The target was a beta-lactamase hydrolase-like protein from Rhodobacterales.

Target sequence: MQITQLDAQTYVGPQISIANLNDLKGLNVKTVVVARPEGETADQTAISEVRDAADALGITVHQIPVVPGNIADADVRAFRAIASEATHPVFACCRSGMRATSLWALSAAEQGQSPDEILRMAKAAGFDLTPLLARLSVNAA

Starting nanobody, numbered sequentially along the chain: EVQLVESGGGLVQTGDSLRLSCAASGSIPFINEMAWFRQAPGKQRELVARVFGSGTTDYADFAKVRFTISRDTAKQTVYLQMSSLRPEDTAVYYCAVDSFDGDYWGQGTQVTVSS

Modelled complex:
Amino acid sequence: MQITQLDAQTYVGPQISIANLNDLKGLNVKTVVVARPEGETADQTAISEVRDAADALGITVHQIPVVPGNIADADVRAFRAIASEATHPVFACCRSGMRATSLWALSAAEQGQSPDEILRMAKAAGFDLTPLLARLSVNAA
Amino acid sequence: EVQLVESGGGLVQTGDSLRLSCAASGSIPFINEMAWFRQAPGKQRELVARVFGSGTTDYADFAKVRFTISRDTAKQTVYLQMSSLRPEDTAVYYCAVDSFDGDYWGQGTQVTVSS
């Protein structure tokens, strides 16, 4: 499974499987955010199955049902609230990691991080968030 | 508007190989992932393999040894090389592309593996 670190407190990646939860424990992750609607694809592990397996490992699972191509402000606020309360690294996922990385980026801008630096960090992790630049700039203001 | 078009499916025998191809009919900007899924009769659609913008690949357990995903970034084309095919590989194979603007799916290509 491709798990990519964006910063000291945030990892992102594609849809988590039950088998991958031990990898997250090895990274000291105790919070998972599933950033997609339930049942979006047939291969998607049900959030209840993820939550049950994660509970056994001491990992808390949250859902933010981000629709592809449409990241709502409420989604960003929900992510920021979860991340600000976490005392250990957070893993955020969706089908490919793009929505998860976008949530992180918009939250980081709201906390004052430079849009250019955010885009650079995302690009280094393999995600081109150039379409978000205008929105990142508004959030940083 | 932009369509994903799969090709290379067909009827083959157990032990044969096939190479599937999928190409976009137009430009898809900011591609983050290209993938193959399959759906056998009466079953849920399942991931076969994916390749990310970084070039990193991820495979379902059943595909790790027998299948290879690759891409041609300049042509926006993704391939699936399938080897040592078995009757249980019989399915419709779908191409999928994830981009910042959305999620694209092909109409599928049939692969049938006879005993």
């Amino acid at each position: 499974m491709q798990i990519t670190q964006l910063d000291a407190q945030t990892y992102v990646g594609p849809q988590i499987s039950i088998a991958n939860l031990n990898d997250l424990k090895g990274l000291n992750v105790k919070t998972v955010v599933v950033a997609r609607p339930e049942g979006e694809t047939a291969d998607q592990t049900a959030i209840s199955e993820v939550r049950d397996a994660a509970d056994a490992l001491g990992i808390t699972v949250h859902q933010i049902p981000v629709v592809p191509g449409n990241i709502a402000d409420a989604d960003v606020r929900a992510f920021r609230a979860i991340a600000s309360e976490a005392t250990h690294p957070v893993f955020a996922c969706c089908r490919s990691g793009m929505r998860a990385t976008s949530l992180w980026a918009l939250s980081a801008a709201e906390q004052g991080q430079s849009p250019d630096e955010i885009l650079r960090m995302a690009k280094a992790a393999g995600f081109d968030l150039t379409p978000l630049l205008a929105r990142l700039s508004v959030n940083a203001a | 508007e932009v369509q994903l078009v799969e090709s290379g499916g067909g009827l083959v025998q157990t032990g044969d190989s096939l190479r599937l191809s999928c190409a976009a009919s137009g430009s898809i900007p900011f591609i983050n992932e290209m993938a193959w899924f399959r759906q056998a009769p009466g079953k849920q659609r399942e991931l076969v393999a994916r390749v990310f913008g970084s070039g990193t690949t991820d495979y379902a357990d059943f595909a790790k040894v027998r299948f290879t995903i690759s891409r041609d970034t300049a042509k926006q084309t993704v391939y699936l090389q399938m080897s040592s095919l078995r009757p249980e590989d019989t399915a419709v194979y779908y191409c999928a592309v994830d981009s910042f603007d959305g999620d694209y799916w092909g109409q599928g290509t049939q692969v049938t593996v006879s005993s």

Every structure and binding outcome here came from computation, not from experimental measurement.

## Variant 1: V97I and F100E

Both edits fell in the binder's CDR3, where Val97 grazed target Arg95 and Phe100 rested against target Met98, Pro131 and Leu132. The prediction was that, should the pair be adopted, the target would be held far more weakly. No reliable pose emerged, and the starting design remained the running best. A carboxylate probably suited that nonpolar patch poorly, though V97I may have contributed.

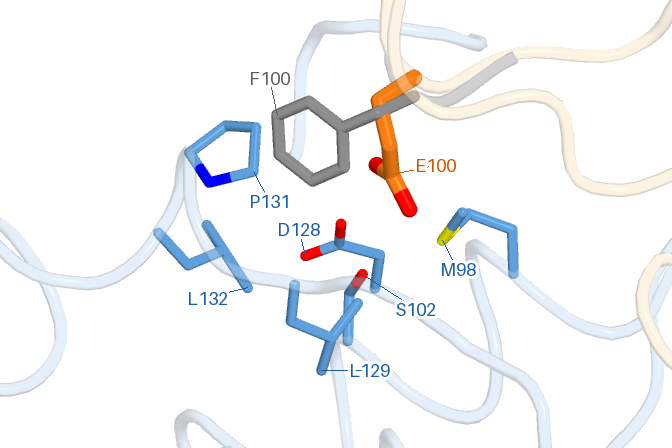
F100E laid onto the earlier pose near target Met98, Pro131 and Leu132, with the old side chain gray, the new one orange and target residues blue. Throughout, dashed lines are the polar contacts of just the one model drawn; the description keeps to bonds found in a majority of the models.

## Variant 2: A96S and D98E

In CDR3, Ala96 lightly brushed target Arg95, while Asp98 lay against target Ser96 and hydrogen-bonded to it. Modeling suggested that, upon these edits, the binder gained a great deal of affinity, and both were carried forward.

The binder's new Ser96 hydrogen-bonded to target Arg95. Glu98 kept the bond to target Ser96, lay along Arg95 and reached a salt bridge with Arg99, although that bridge came and went in later models. Binder Arg50 traded its bond to the Arg95 backbone for a salt bridge with target Asp43. An added hydroxyl and a longer acid plausibly suited this arginine-rich stretch.

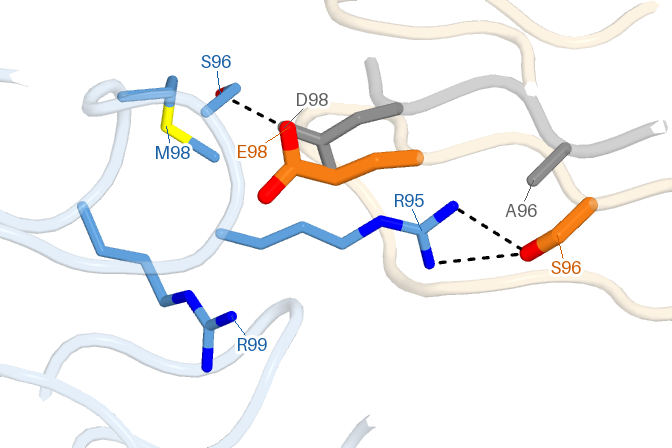
A96S and D98E beside target Arg95, Ser96, Met98 and Arg99.

## Variant 3: V97F and D101F

Binder Val97 made only glancing contact with target Arg95, as did Asp101 with target Gly69. Bearing the two phenylalanines, the binder was predicted to bind more strongly, and this became the running best. Phe97 still only skimmed Arg95, but Phe101 settled against target Pro131. Aromatic rings pack well on proline, which may explain the gain, but neither edit was tested alone.

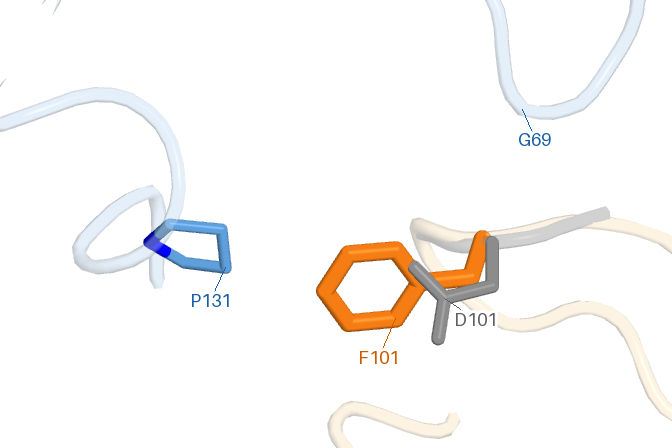
D101F with target Gly69 and Pro131.

## Variant 4: R50K and F100Y

Arg50 in CDR2 formed a salt bridge with target Asp43, and binder Phe100 nestled among target Ile71, Met98, Pro131 and Leu132. This variant's computed binding underperformed the running best, so it was set aside. Lys50 kept the bridge. Tyr100 lost Ile71, retained the other neighbors and made a backbone-to-backbone hydrogen bond with target Gly69. Its hydroxyl may have been unwelcome in these nonpolar surroundings.

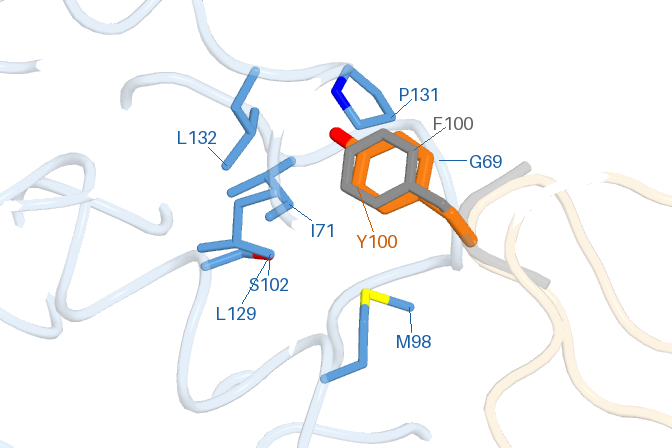
F100Y among target Gly69, Ile71, Met98, Pro131 and Leu132.

## Variant 5: R50K and S99G

These edits replaced binder Arg50, the partner of target Asp43, and Ser99, which just reached target Met98. Should they be adopted, the models indicated, the target would be held about equally tightly. The running best stood.

Lys50 again bridged to Asp43, and Gly99 stayed at the edge of Met98. Either positive side chain seemed to serve, which pointed to F100Y as the likelier liability in variant 4. Phe100 lost target Ile71 here too, so that contact appeared dispensable.

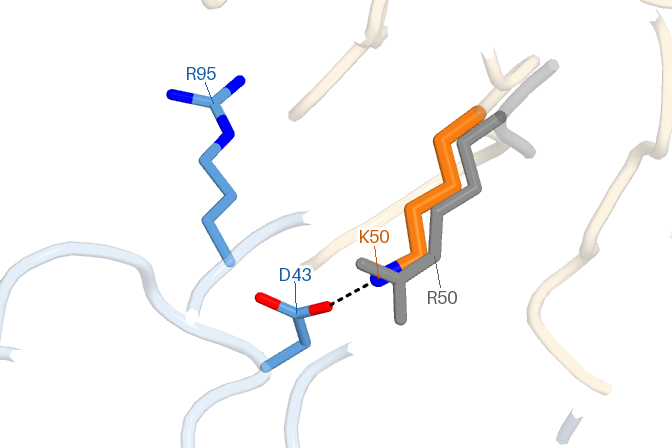
R50K with target Asp43 and Arg95.

## Variant 6: E33Q

Glu33 in CDR1 lay against target Arg95 and formed a salt bridge with it. Modeling suggested that, upon E33Q, the binder lost much of its affinity, and the edit was dropped. Gln33 still leaned on Arg95, but offered a neutral hydrogen bond in place of the bridge. Since the two side chains are nearly the same shape, the negative charge was probably what mattered.

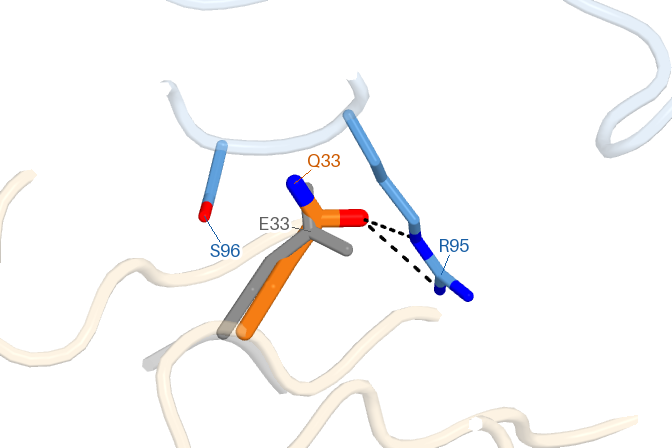
E33Q beside target Arg95 and Ser96.

## Variant 7: S96A and G102A

Binder Ser96 hydrogen-bonded to target Arg95, and Gly102 passed close to target Pro68 and Gly69. Bearing both alanines, the binder was expected to bind less strongly, and neither was kept. Ala96 merely brushed Arg95, and Ala102 brushed only Pro68. Losing the serine's hydrogen bond was a likely cost, consistent with variant 2, though a methyl group at 102 could also have strained the loop.

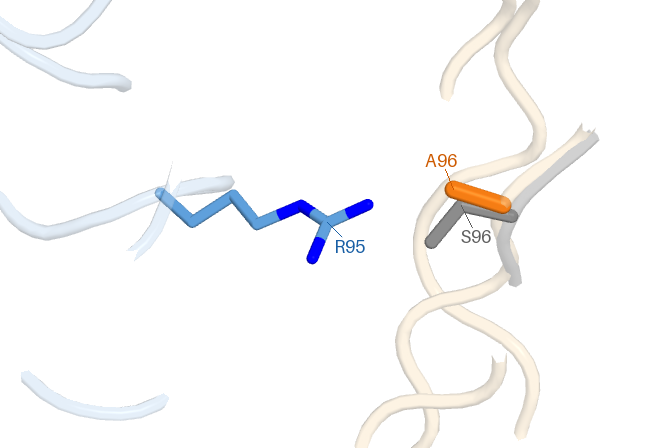
S96A next to target Arg95.

## Variant 8: S99P

Ser99 in CDR3 had only marginal contact with target Met98. The S99P variant's predicted binding fell far below the running best, and it was discarded. Pro99 had no lasting contact with the target, but so small a loss hardly explained the result. Glycine had been tolerated here, so proline's rigid backbone may have distorted the loop between binder Glu98 and Phe100.

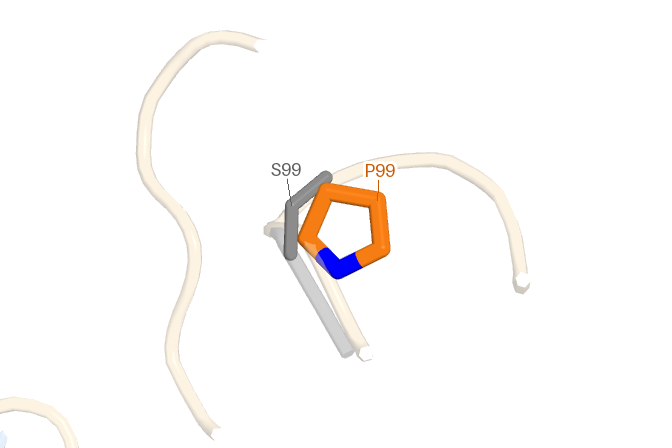
S99P, with no target residue close enough to be drawn.

## Variant 9: A35K and S54G

Ala35 in CDR1 sat at the fringe of target Arg95, and Ser54 in CDR2 at the fringe of target Gln2. Should the pair be adopted, the target was predicted to be held far more weakly, so the running best stayed. The complex could not be placed with confidence. A long, positive lysine might have crowded and repelled Arg95, but its effect could not be separated from that of S54G.

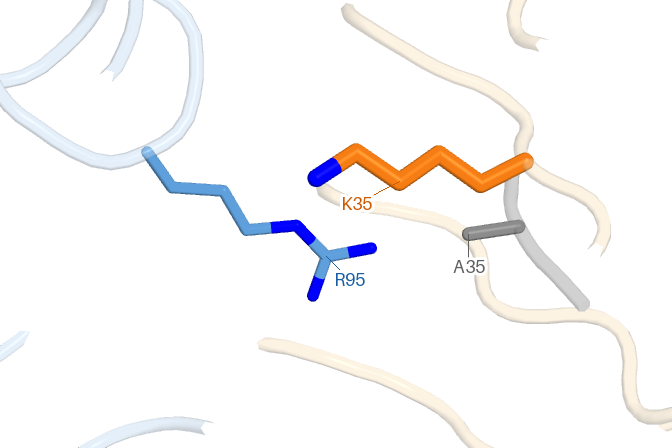
A35K near target Arg95.

## Variant 10: S96I and G102K

The edits replaced binder Ser96, hydrogen-bonded to target Arg95, and Gly102, which skirted target Pro68 and Gly69. Modeling suggested that the binder lost affinity by a wide margin, and both were rejected.

Ile96 pressed on Arg95 without a hydrogen bond, and Lys102 found no steady partner. Binder Glu98 gained a bridge to Arg95, but Glu33 no longer packed against that arginine, and Arg50 lost its bridge to target Asp43. The added bulk seemed to have disturbed the surrounding polar network.

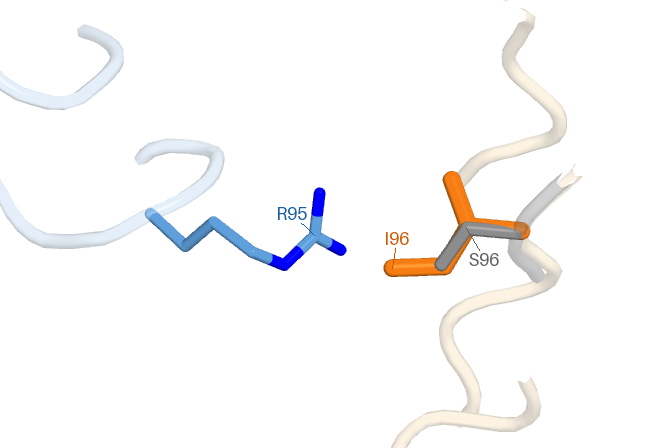
S96I beside target Arg95, with the old binder laid onto the new pose.

## Variant 11: F30Y

Phe30 in CDR1 covered target Asp128, Thr130 and Pro131. Bearing the F30Y substitution, the binder had essentially unchanged predicted binding strength, and the running best kept Phe30. Tyr30 still rested on Asp128 and Pro131, though no longer on Thr130. The ring apparently did the work, and this partly polar surface could accommodate a hydroxyl.

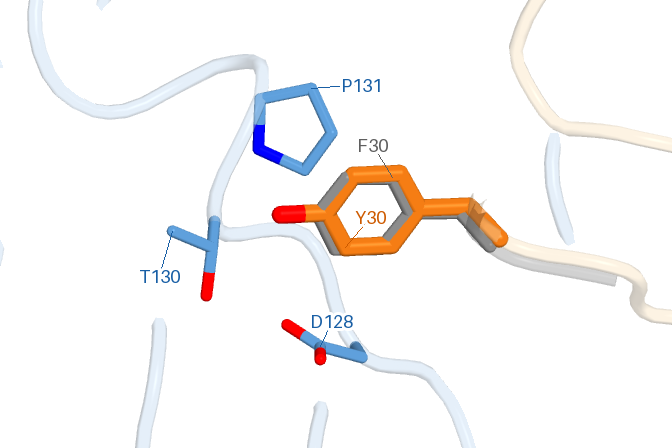
F30Y against target Asp128, Thr130 and Pro131.

## Variant 12: E33G and R50I

Binder Glu33 and Arg50 formed salt bridges with target Arg95 and Asp43, respectively. This variant's modeled binding badly underperformed the running best, and it was not pursued. Neither Gly33 nor Ile50 stayed in contact with the target. Removing both charge pairings was the likely cause, in keeping with the cost of neutralizing Glu33 alone.

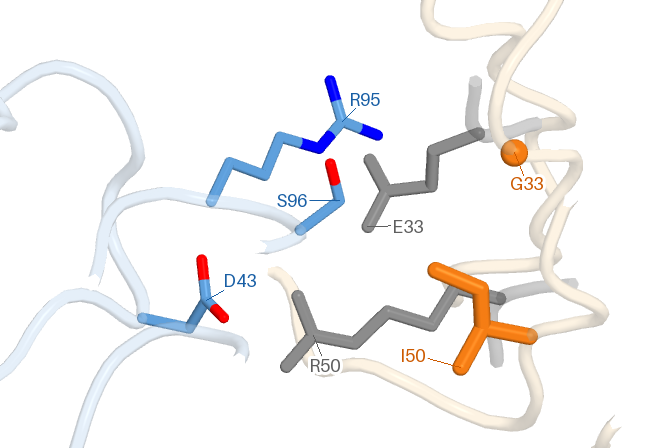
E33G and R50I with target Asp43, Arg95 and Ser96.

## Variant 13: F100Y and D103R

Binder Phe100 occupied the patch of target Ile71, Met98, Pro131 and Leu132. Asp103 bridged to target Arg95, while also lying near the like-charged target Glu40. Should these edits be adopted, the computed hold on the target would be far weaker, so they were left out.

No trustworthy pose was found. Tyr100 had allowed a pose in variant 4, which cast suspicion on D103R. Any relief near Glu40 was probably outweighed by setting a positive charge against Arg95.

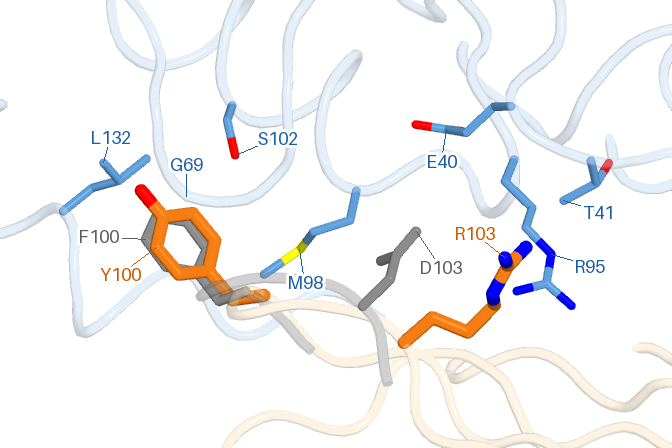
F100Y and D103R near target Glu40, Arg95, Met98 and Leu132.

## Variant 14: F97G and S99N

In CDR3, Phe97 only grazed target Arg95, and Ser99 only grazed target Met98. Modeling suggested that, upon these edits, the binder suffered a large loss of affinity, and the running best was retained.

Gly97 remained near Arg95, while Asn99 made no stable contact. Farther off, binder Phe30 came away from target Asp128, Thr130 and Pro131, and binder Arg50 approached the like-charged Arg95. Phe97 may have supported the loops' shape, although Asn99 could share responsibility.

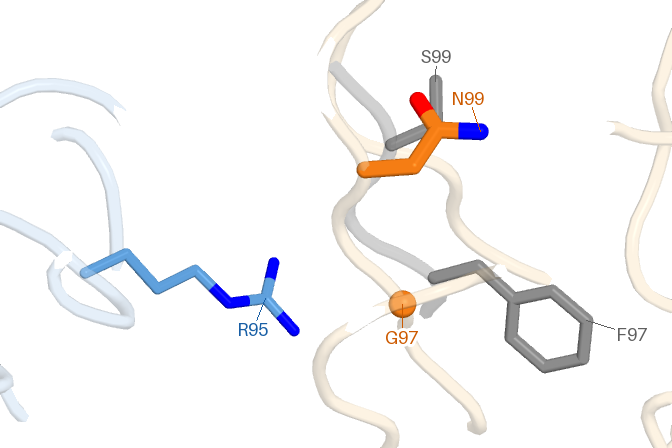
F97G and S99N with target Arg95.

## Variant 15: R50F

This edit replaced only binder Arg50, the salt-bridge partner of target Asp43. Bearing R50F, the binder was predicted to bind far less strongly, and the edit was abandoned. Phe50 made no persistent contact with the target. With lysine tolerated and both nonpolar replacements faring badly, the position appeared to need a positive charge facing Asp43.

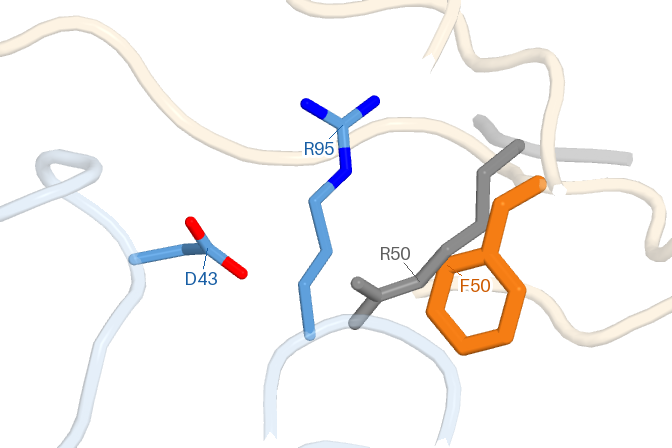
R50F near target Asp43 and Arg95.

## Variant 16: S96W

Binder Ser96 offered its small hydroxyl to target Arg95. The S96W variant's computed binding trailed the running best by a long way, and serine stayed. The modeling yielded no dependable pose. Tryptophan was probably too large for the space beside Arg95, and, like alanine and isoleucine, it lacked the serine's hydroxyl.

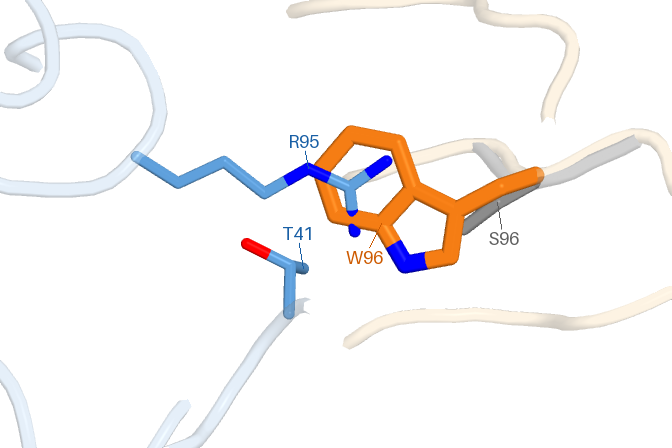
S96W laid onto the earlier pose, near target Thr41 and Arg95.

## Variant 17: N32Y

Asn32 in CDR1 rested against target Met98. Should N32Y be adopted, the models indicated, the target would be held more tightly, and it became the running best. Tyr32 kept the Met98 contact and added a hydrogen bond to the backbone of target Asp128. The longer side chain likely helped by laying a ring against the methionine while reaching a new polar partner.

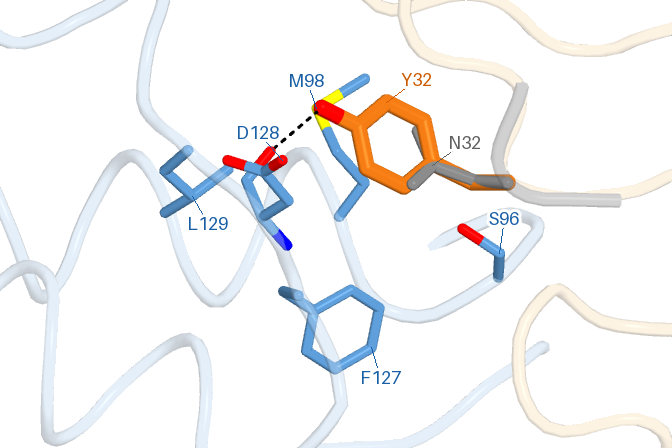
N32Y with target Met98, Phe127 and Asp128.

## Variant 18: E98W and F100Y

Binder Glu98 lay along target Arg95 and hydrogen-bonded to target Ser96, while Phe100 sat among target Ile71, Met98, Pro131 and Leu132. Modeling suggested that, upon these edits, the binder lost affinity sharply, and neither was kept. No convincing pose formed. Tryptophan put bulk where an acid had complemented the target's arginines, probably compounding any cost of Tyr100.

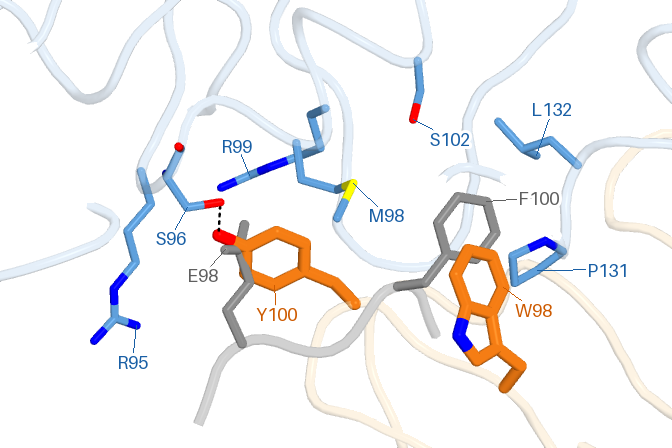
E98W and F100Y near target Arg95, Ser96, Met98, Arg99, Pro131 and Leu132.

## The overall best design

Variant 17 was the overall best, carrying N32Y, A96S, V97F, D98E and D101F. Its interface was modeled with confidence, and its predicted binding far exceeded that of the starting design.

Final sequence: EVQLVESGGGLVQTGDSLRLSCAASGSIPFIYEMAWFRQAPGKQRELVARVFGSGTTDYADFAKVRFTISRDTAKQTVYLQMSSLRPEDTAVYYCSFESFFGDYWGQGTQVTVSS

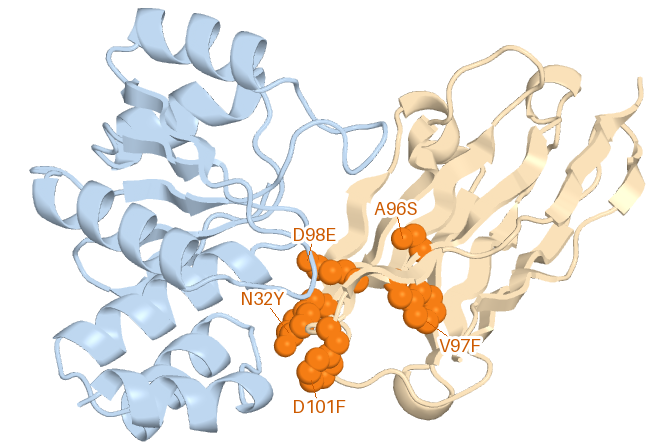
The final complex, with the target pale blue, the binder pale orange and the side chains that differ from the start shown as orange spheres.

## What this target wants from a binder

The predictions favored surrounding target Arg95 with acids at binder positions 33, 98 and 103 and a small hydroxyl at 96. The clearest evidence was for Glu33, where even glutamine was costly. Opposite target Asp43, they favored a positive residue at binder position 50, either arginine or lysine.

On the neighboring surface around target Met98, Pro131 and Leu132, the models favored aromatic rings: phenylalanine at binder position 100, phenylalanine or tyrosine at 30, and tyrosine at 32, where it could reach the target's Asp128 backbone. Phe97 and Phe101 were favored as a pair.

The predictions argued against neutralizing binder positions 33 or 50, placing bulky residues at 96 and putting proline at 99. Less certainly, because these edits came in pairs, they also disfavored positive charges near target Arg95, glycine at binder position 97, tryptophan at 98, glutamate or tyrosine at 100, and enlarging Gly102.